# Mutating a minibinder against an archaeal acetyltransferase

The starting design is a 72-residue minibinder with three helices, set against ribosomal protein S18-alanine N-acetyltransferase from an unclassified Candidatus Bathyarchaeota. All structures and binding changes here are computed predictions, not measurements.

Target sequence: MPSQVIVRRAEISDLKALYEIEVECFREEAFPLQYLKLFLSDAAFITLVMALEDRIIGYVTARIENFEGKCMGHIYSIAVKPEYRRRGIGSRLLESVEEILKEKGAKVCYLETRKDNLAAINFYLKHEYRVFEVLVDYYGDGKDGIRFLKFL

Starting binder: MTLEELKRVARDHGRMGFNEEEFRSLSKMLFGLTDEQIELVLKQYQKYAKRHERFPKELAKILDKEDRGENN

Predicted complex (target, then binder):
Amino acid sequence: MPSQVIVRRAEISDLKALYEIEVECFREEAFPLQYLKLFLSDAAFITLVMALEDRIIGYVTARIENFEGKCMGHIYSIAVKPEYRRRGIGSRLLESVEEILKEKGAKVCYLETRKDNLAAINFYLKHEYRVFEVLVDYYGDGKDGIRFLKFL
Amino acid sequence: MTLEELKRVARDHGRMGFNEEEFRSLSKMLFGLTDEQIELVLKQYQKYAKRHERFPKELAKILDKEDRGENN
């Protein structure tokens, strides 16, 4: 039975739900609440939620960045509640934010994830992201990151 | 706010690609840091920001090659 699943722009009233998802998904690496407030209030950030009826079950946040006349998208977080994973929700969130980034003029999209997060690595590879570089100790001593890049 | 928490703020700002002016202003606005607290962890911020700074330059090169590659 198809669910009433909707992707929409996040609103400030979603803050508590987003923070709960962020903490559940990322634990010690979760963004503090203050950054989520920034993601919801600053015009450079694009935050989308996946809502199942009235329940938020996932979200994505990206930033429009400009450097020397080049417009770039930067994904800061993409999270899906564990019980809703492997249902295409992450893919829908990613594709939705990429479309908005493209509409805003971004030629590329990039992100960073932990080198030991195999699920995230496989997810981005599946969506045509390519490894651009390894970031030694990016998340702390001995906790390397991987930077991914995709042309939009 | 503990020293570990201050270092986390500095790391996060550096990794997020905020420049030093943004690091200072957002640290004050979002977390209420004093100038002394900011100076205490400035090197931590710079460590991560320096890594991020190299990326836009490399990306600009890639985008310039992409424009030239339109002849392919």
């Amino acid at each position: 039975m198809p669910s009433q699943v909707i992707v929409r722009r996040a609103e400030i009233s979603d803050l508590k739900a987003l923070y709960e998802i962020e903490v559940e998904c990322f634990r010690e690496e979760a963004f503090p609440l203050q950054y989520l407030k920034l993601f919801l209030s600053d015009a450079a950030f694009i935050t989308l939620v996946m809502a199942l009826e009235d329940r938020i079950i996932g979200y994505v946040t990206a930033r429009i960045e400009n450097f020397e006349g080049k417009c770039m998208g930067h994904i800061y977080s993409i999270a899906v509640k564990p019980e809703y994973r492997r249902r295409g929700i992450g893919s829908r969130l990613l594709e939705s934010v990429e479309e908005i980034l493209k509409e805003k003029g971004a030629k590329v999209c990039y992100l960073e994830t932990r080198k030991d997060n195999l699920a995230a690595i496989n997810f981005y590879l599946k969506h045509e992201y390519r490894v651009f570089e390894v970031l030694v100790d990016y998340y702390g001593d001995g906790k390397d990151g991987i930077r991914f890049l995709k042309f939009l | 706010m503990t020293l570990e928490e201050l270092k986390r703020v500095a790391r996060d700002h550096g990794r997020m690609g905020f420049n030093e002016e943004e690091f200072r202003s957002l640290s004050k606005m979002l977390f209420g840091l004093t100038d002394e607290q900011i100076e205490l962890v400035l090197k931590q911020y710079q460590k991560y920001a320096k890594r991020h700074e190299r990326f836009p330059k490399e990306l600009a090169k890639i985008l310039d090659k992409e424009d030239r590659g339109e002849n392919n």

On helix 1, binder Met16 nestles among target Phe31, Tyr35, Phe39 and Tyr76. Helix 2 also covers target Tyr35, using binder Leu30 and Phe31. Helix 3 lies along the target's strands, where binder Phe55 meets target Tyr110, Phe132 and Arg147, and binder Leu59 meets target Met72, Val108 and Leu149.

Each variant is made from the best design so far, called the current lead. Mutations always refer to the binder.

## p.Arg51Lys + p.Leu63Trp

Taken as a pair, p.Arg51Lys + p.Leu63Trp appears to favor predicted binding. Binder Leu63 touches only target Lys70, whereas tryptophan also reaches Met72, Lys107 and Val108. Binder Lys51 keeps the hydrogen bond to the target's Val136 backbone and adds contacts with Tyr138 and Arg147. Either gain could matter, and both mutations are carried forward.

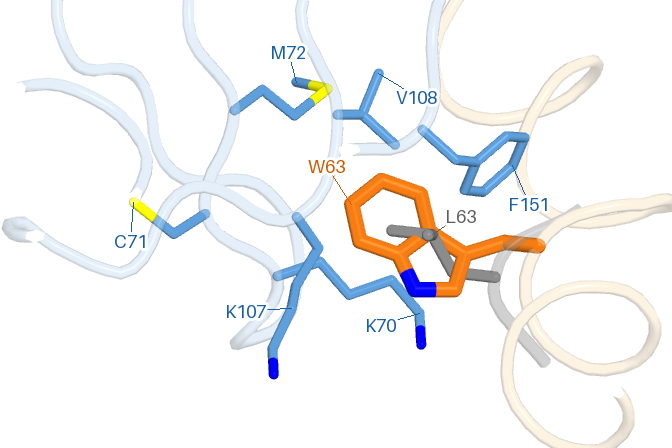
p.Leu63Trp beside target Lys70, Met72 and Val108, with the old side chain gray, the new one orange and target residues blue. Only one of the repeated predictions is pictured each time, with dashes for its possible hydrogen bonds; the description keeps to bonds found in a majority of the models.

## p.Asp12Leu + p.Lys51Arg + p.Trp63Ile

Relative to the current lead, p.Asp12Leu + p.Lys51Arg + p.Trp63Ile seems to disfavor modelled complex formation. Binder Leu12 adds target Pro32, and binder Ile63 keeps tryptophan's partners. Binder Arg51 trades target Tyr138 and Arg147 for Leu135. These contacts offer no clear explanation, and the lead stands.

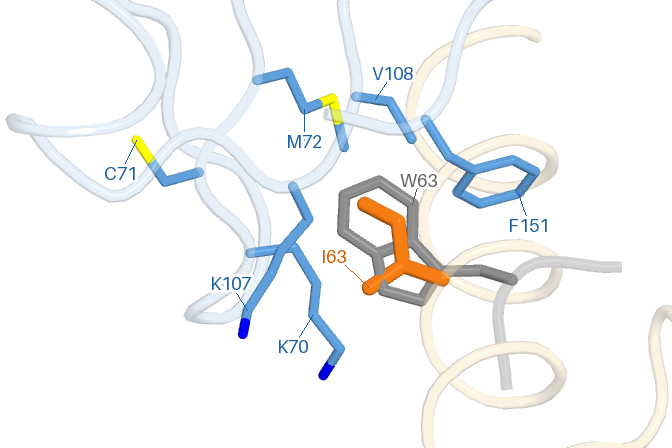
p.Trp63Ile beside target Lys70, Met72, Lys107 and Val108.

## p.His13Leu + p.Trp63Leu

Against the target, the p.His13Leu + p.Trp63Leu variant is predicted to perform worse than the current lead. Binder Leu13 still rests on target Tyr35 but cannot make histidine's hydrogen bond, while binder Leu63 no longer reaches target Met72. Either loss may count in this setting, and the variant is dropped.

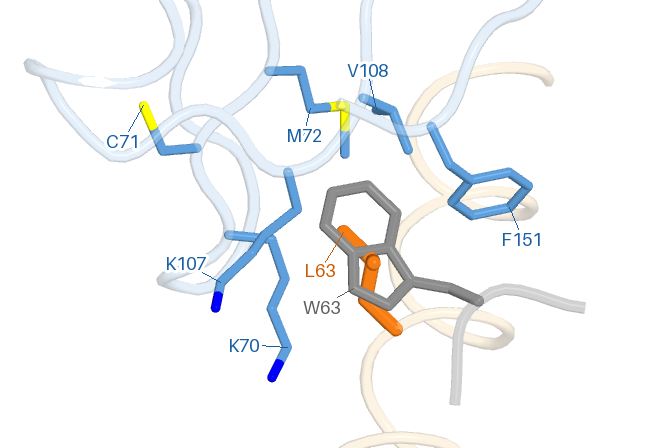
p.Trp63Leu near target Lys70, Met72 and Val108.

## p.Gly17Ile + p.Glu58His + p.Leu59Phe

Taken together, p.Gly17Ile + p.Glu58His + p.Leu59Phe appears to strongly disfavor predicted binding. In the lead, which is retained, binder Glu58 lies against target Phe132, and binder Leu59 against target Val108 and Leu149. The variant cannot be placed reliably, so its contacts are unknown. Phenylalanine might crowd the strand surface, or isoleucine might restrict a loop shape that glycine allows.

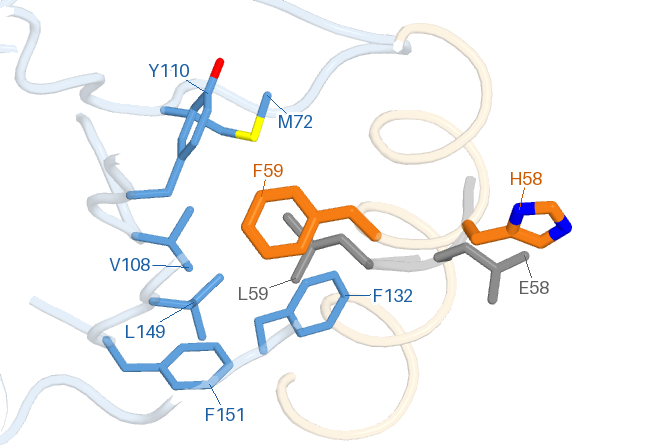
p.Leu59Phe and p.Glu58His with target Val108, Phe132 and Leu149.

## p.Met16Val + p.Glu58Val

Relative to the current lead, p.Met16Val + p.Glu58Val seems to sharply disfavor modelled complex formation. No dependable arrangement emerges, and the pair is discarded. Binder Met16 has a long, flexible side chain suited to the target's aromatic cluster, which short, branched valine may fail to fill. Replacing binder Glu58, next to target Phe132, could also contribute.

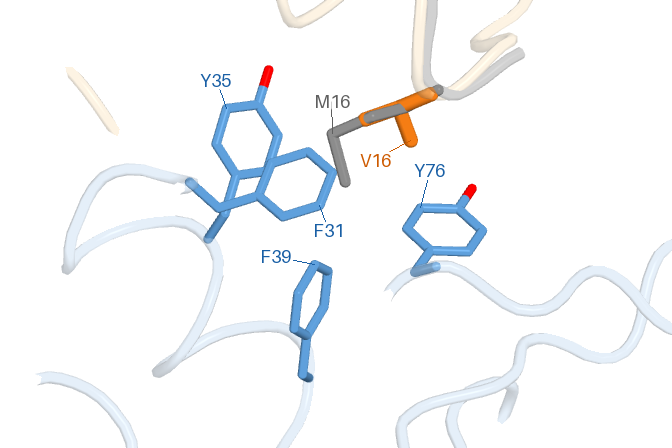
p.Met16Val among target Phe31, Tyr35, Phe39 and Tyr76.

## p.Met16Val + p.Phe31Tyr

The p.Met16Val + p.Phe31Tyr variant is predicted to perform far worse than the current lead, which stays. Binder Phe31 normally touches target Pro32, Gln34 and Tyr35, but the variant's placement is again uncertain. Suspicion falls on the shared valine, although it is never tested alone.

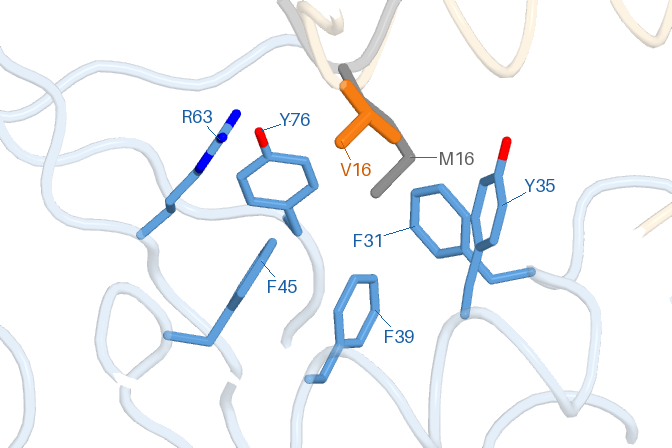
p.Met16Val with target Tyr35, Phe39, Phe45 and Tyr76.

## p.Leu26Asp + p.Leu30Lys + p.Phe31Ala

As a set, p.Leu26Asp + p.Leu30Lys + p.Phe31Ala appears to greatly weaken predicted binding. Binder Leu30 and Phe31 cover the target helix around Tyr35, and binder Leu26 grazes target Leu38. None of the replacements holds a stable contact. Two charges and a small methyl group probably make a poor cover for this nonpolar patch, and the set is rejected.

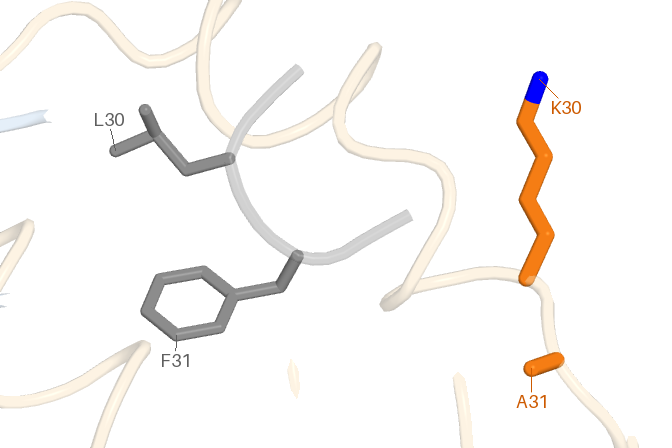
p.Phe31Ala and p.Leu30Lys, with the old binder overlaid on the new pose and no target residue near enough to draw.

## p.Phe18Leu + p.Glu58Asp + p.Leu59Tyr

Relative to the current lead, p.Phe18Leu + p.Glu58Asp + p.Leu59Tyr seems to strongly disfavor modelled complex formation. Binder Phe18 ordinarily leans on target Phe45 and Arg63, but the variant has no trustworthy placement to compare. An aromatic ring at binder position 59 may be too bulky, though both attempts also alter binder Glu58. The lead is unchanged.

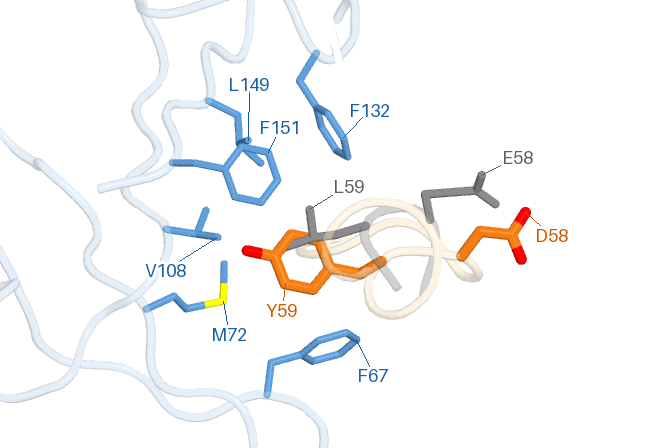
p.Leu59Tyr and p.Glu58Asp with target Val108, Phe132 and Leu149.

## p.Lys51Arg + p.Pro56Arg

Against the target, the p.Lys51Arg + p.Pro56Arg variant is predicted to perform better than the current lead. Binder Arg56 keeps proline's contact with target Phe67 and adds a salt bridge to Glu65, which may outweigh repulsion from nearby target Arg63. Binder Arg51 again lies on target Leu135 and bonds to the Val136 backbone. Elsewhere, binder Tyr48 gains a hydrogen bond to the target's Asp137 backbone. Both mutations enter the lead.

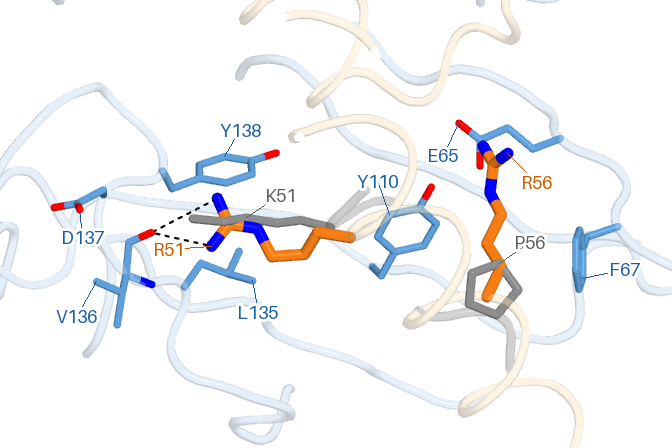
p.Lys51Arg and p.Pro56Arg with target Glu65, Phe67, Leu135 and Val136.

## p.Arg15Tyr + p.Phe31Met

Taken as a pair, p.Arg15Tyr + p.Phe31Met appears to disfavor predicted binding. Binder Tyr15 still touches target Tyr138 but loses the backbone hydrogen bond to it and the contact with Tyr139. Binder Met31 keeps target Tyr35 while giving up Pro32 and Gln34. Thinner coverage at either site is a plausible cause, and neither mutation is kept.

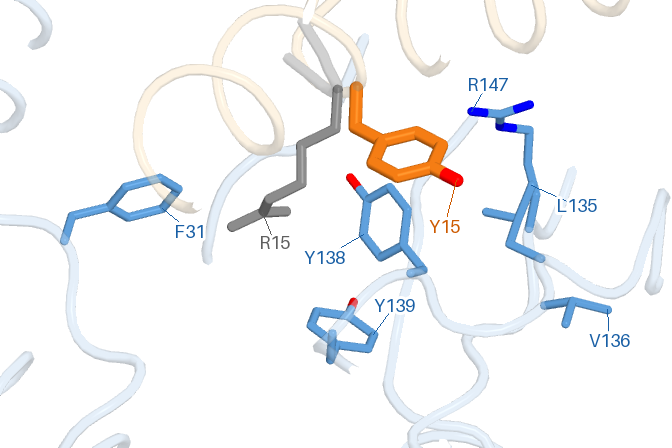
p.Arg15Tyr near target Tyr138 and Tyr139.

## p.Leu30Tyr + p.Phe55Tyr

Relative to the current lead, p.Leu30Tyr + p.Phe55Tyr seems to heavily disfavor modelled complex formation. Binder residue 30 shifts from target Tyr35 to Lys37 and Leu38, while binder Tyr55 keeps phenylalanine's partners. Burying a hydroxyl without a hydrogen bond can be costly, but the contacts alone do not explain so large a drop. The lead holds.

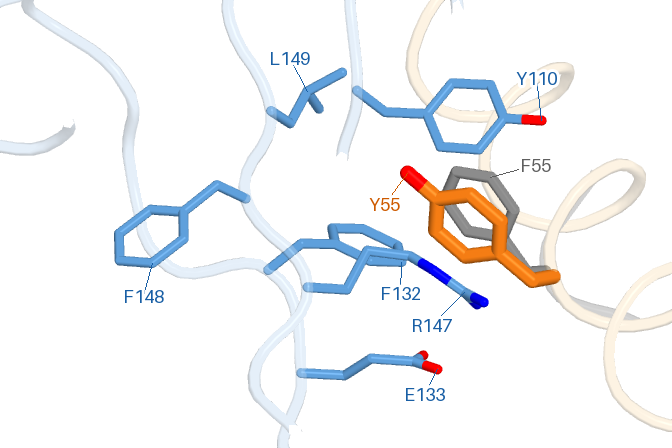
p.Phe55Tyr against target Tyr110, Phe132 and Arg147.

## p.Arg56Lys + p.Ile62Leu

The p.Arg56Lys + p.Ile62Leu variant is predicted to perform on par with the current lead. Binder Lys56 preserves the salt bridge to target Glu65 and adds packing with Met72 and Tyr110. Binder Leu62 keeps target Phe151 but loses Phe132. These conservative changes may each matter little, or may cancel, and they are not adopted.

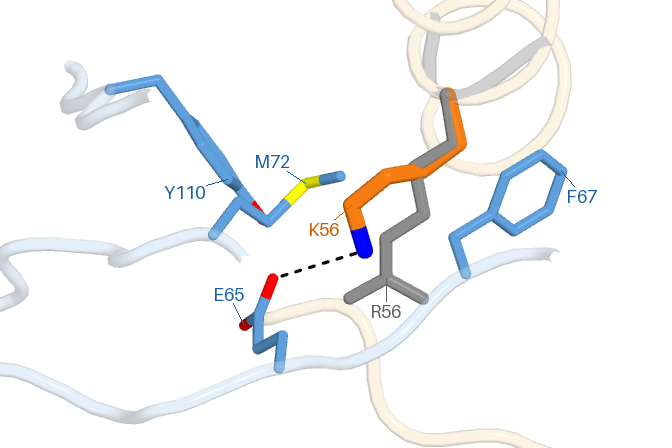
p.Arg56Lys with target Glu65, Phe67, Met72 and Tyr110.

## p.Phe55Ile + p.Glu66Phe

Taken together, p.Phe55Ile + p.Glu66Phe appears to weaken predicted binding. Binder Ile55 touches target Glu133 and Arg147 but loses the rings of Tyr110 and Phe132. Binder Phe66 meets target Phe151, just as glutamate does. Lost aromatic packing seems the likelier cause, and the pair is set aside.

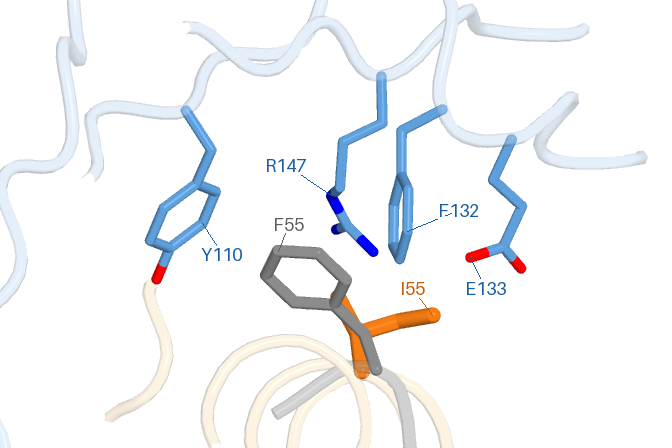
p.Phe55Ile with target Tyr110, Phe132, Glu133 and Arg147.

## p.His13Leu + p.Trp63Leu + p.Asp67Glu

Relative to the current lead, p.His13Leu + p.Trp63Leu + p.Asp67Glu seems to favor modelled complex formation, and all three are carried forward. Binder Asp67 has no lasting partner, but glutamate, one carbon longer, forms a salt bridge with target Lys70. Binder Leu13 gives up the hydrogen bond to target Tyr35, and binder Leu63 sits against target Lys70, Val108 and Phe151.

The same two leucines fare worse earlier, which points toward the new salt bridge. However, binder positions 51 and 56 have also changed since then, so the comparison does not isolate it.

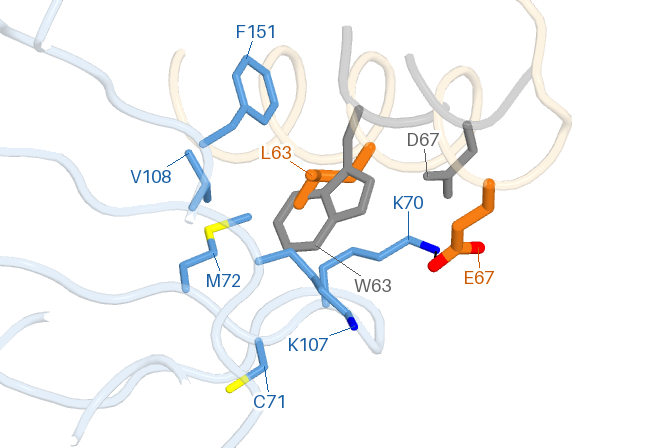
p.Trp63Leu and p.Asp67Glu with target Lys70, Val108 and Phe151.

## p.His52Gln + p.Arg56Leu

Against the target, the p.His52Gln + p.Arg56Leu variant is expected to roughly match the current lead, which stays. Binder Gln52 preserves histidine's hydrogen bonds to target Tyr110 and Arg147. Binder Leu56 loses the bridge to target Glu65, but touches Tyr110 and removes the repulsion with Arg63. That exchange may be about even, suggesting that the bridge is replaceable.

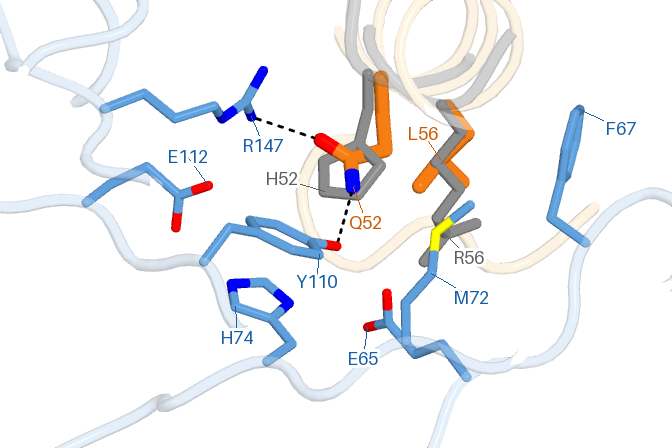
p.Arg56Leu and p.His52Gln with target Glu65, Phe67, Tyr110 and Arg147.

## p.Phe55Arg + p.Glu67Ile

As a pair, p.Phe55Arg + p.Glu67Ile appears to strongly disfavor predicted binding. Binder Arg55 gains a salt bridge to target Glu133, yet leaves Tyr110 and Phe132 and brings positive charge close to Arg147. Binder Ile67 cannot pair with target Lys70. The new bridge apparently fails to repay these costs, and the variant is dropped.

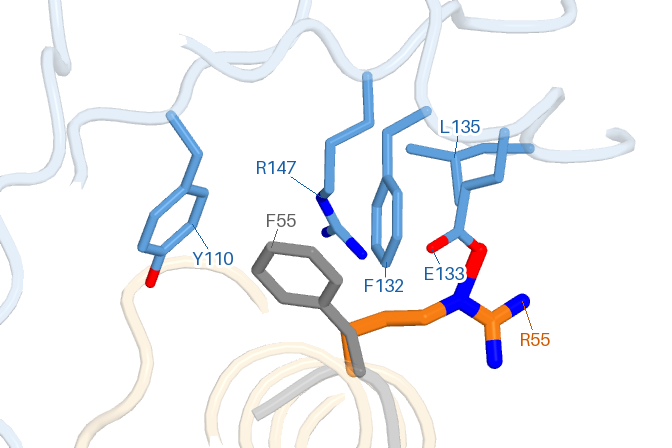
p.Phe55Arg near target Tyr110, Phe132, Glu133 and Arg147.

## p.Tyr48Met + p.Arg56Glu + p.Lys57Glu

Relative to the current lead, p.Tyr48Met + p.Arg56Glu + p.Lys57Glu seems to disfavor modelled complex formation. Both glutamates still touch target Phe67, but binder Glu56 now faces the like charge of target Glu65. Binder Met48 also loses tyrosine's hydrogen bond to the target's Asp137 backbone. Either could hurt, and the lead remains.

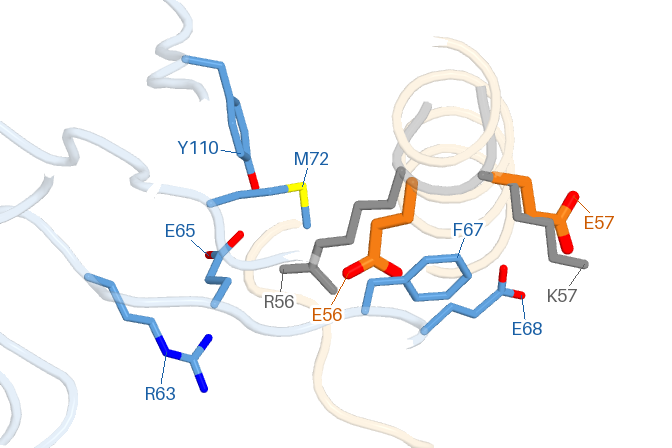
p.Arg56Glu and p.Lys57Glu near target Arg63, Glu65 and Phe67.

## p.Asp12Ala + p.Arg56Tyr

The p.Asp12Ala + p.Arg56Tyr variant is predicted to perform worse than the current lead and is not kept. Binder Tyr56 replaces the salt bridge with hydrogen bonds to target Glu65 and Tyr110, and binder Ala12 still touches target Tyr35. The cost may lie elsewhere on helix 1, where binder Arg8 and Arg11 lose contacts with target loops.

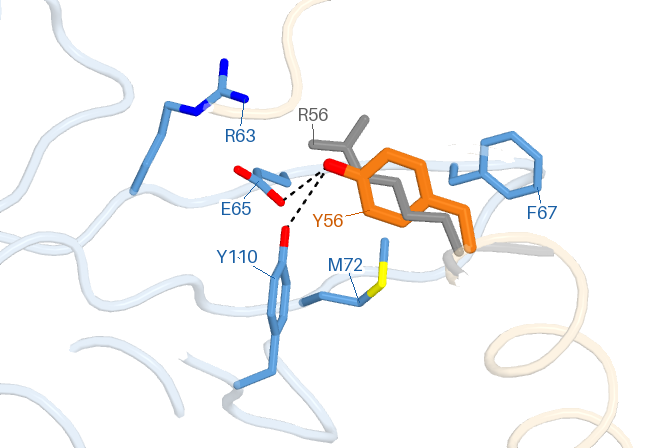
p.Arg56Tyr with target Glu65, Phe67, Met72 and Tyr110.

## p.Phe55Ser + p.Leu59Pro

Taken together, p.Phe55Ser + p.Leu59Pro appears to greatly weaken predicted binding. Binder Ser55 hydrogen-bonds to target Glu133 and Arg147 but forfeits the aromatic packing. Binder Pro59 trades target Val108 for Phe132 and, lacking a backbone amide hydrogen, may distort helix 3. Neither is adopted.

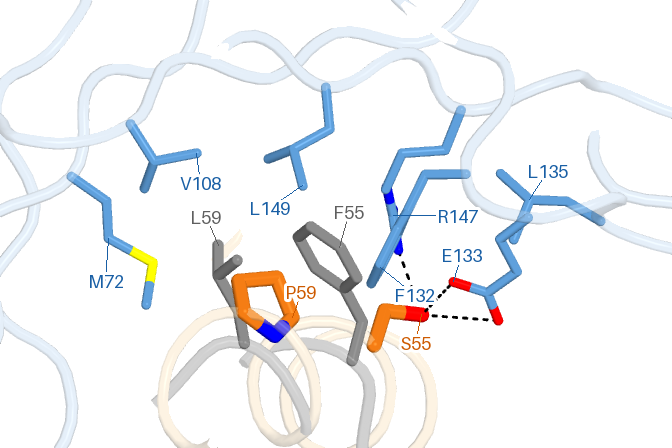
p.Phe55Ser and p.Leu59Pro with target Val108, Phe132, Glu133 and Arg147.

## The final design and what the target favors

The best design carries p.His13Leu + p.Pro56Arg + p.Asp67Glu, with binder positions 51 and 63 back at their original residues. It is predicted to perform far better than the start, and its interface is modelled with confidence.

Final binder: MTLEELKRVARDLGRMGFNEEEFRSLSKMLFGLTDEQIELVLKQYQKYAKRHERFRKELAKILDKEERGENN

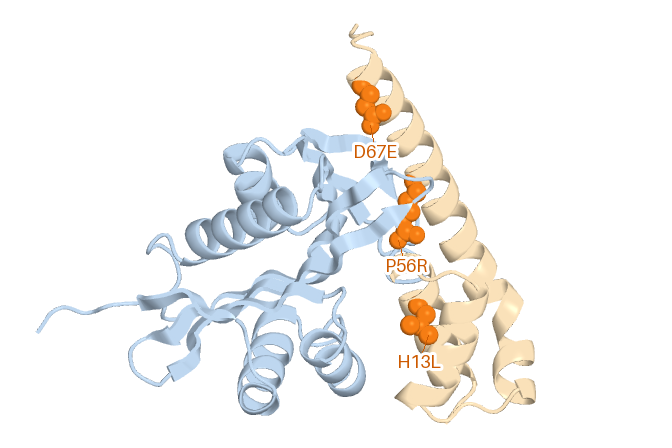
The final complex, with the target pale blue, the binder pale orange and side chains that differ from the start as orange spheres.

The predictions favor a binder that covers two largely nonpolar surfaces, although each position's role is inferred from combined mutations. Around target Tyr35, they favor flexible binder Met16 together with hydrophobic Leu30 and Phe31. On the target's strands, they favor binder Phe55 against target Tyr110 and Phe132, and binder Leu59 against target Val108 and Leu149.

Polar contacts surround these patches. The favored design pairs binder Glu67 with target Lys70 and makes hydrogen bonds through binder Tyr48, Arg51 and His52, where glutamine also seems acceptable in place of histidine. Binder position 56 appears to accept arginine, lysine or leucine beside target Phe67.

The predictions argue against shortening binder Met16, stripping the nonpolar face of helix 2, replacing binder Phe55, putting an aromatic residue or proline at binder position 59, or placing negative charge beside target Glu65.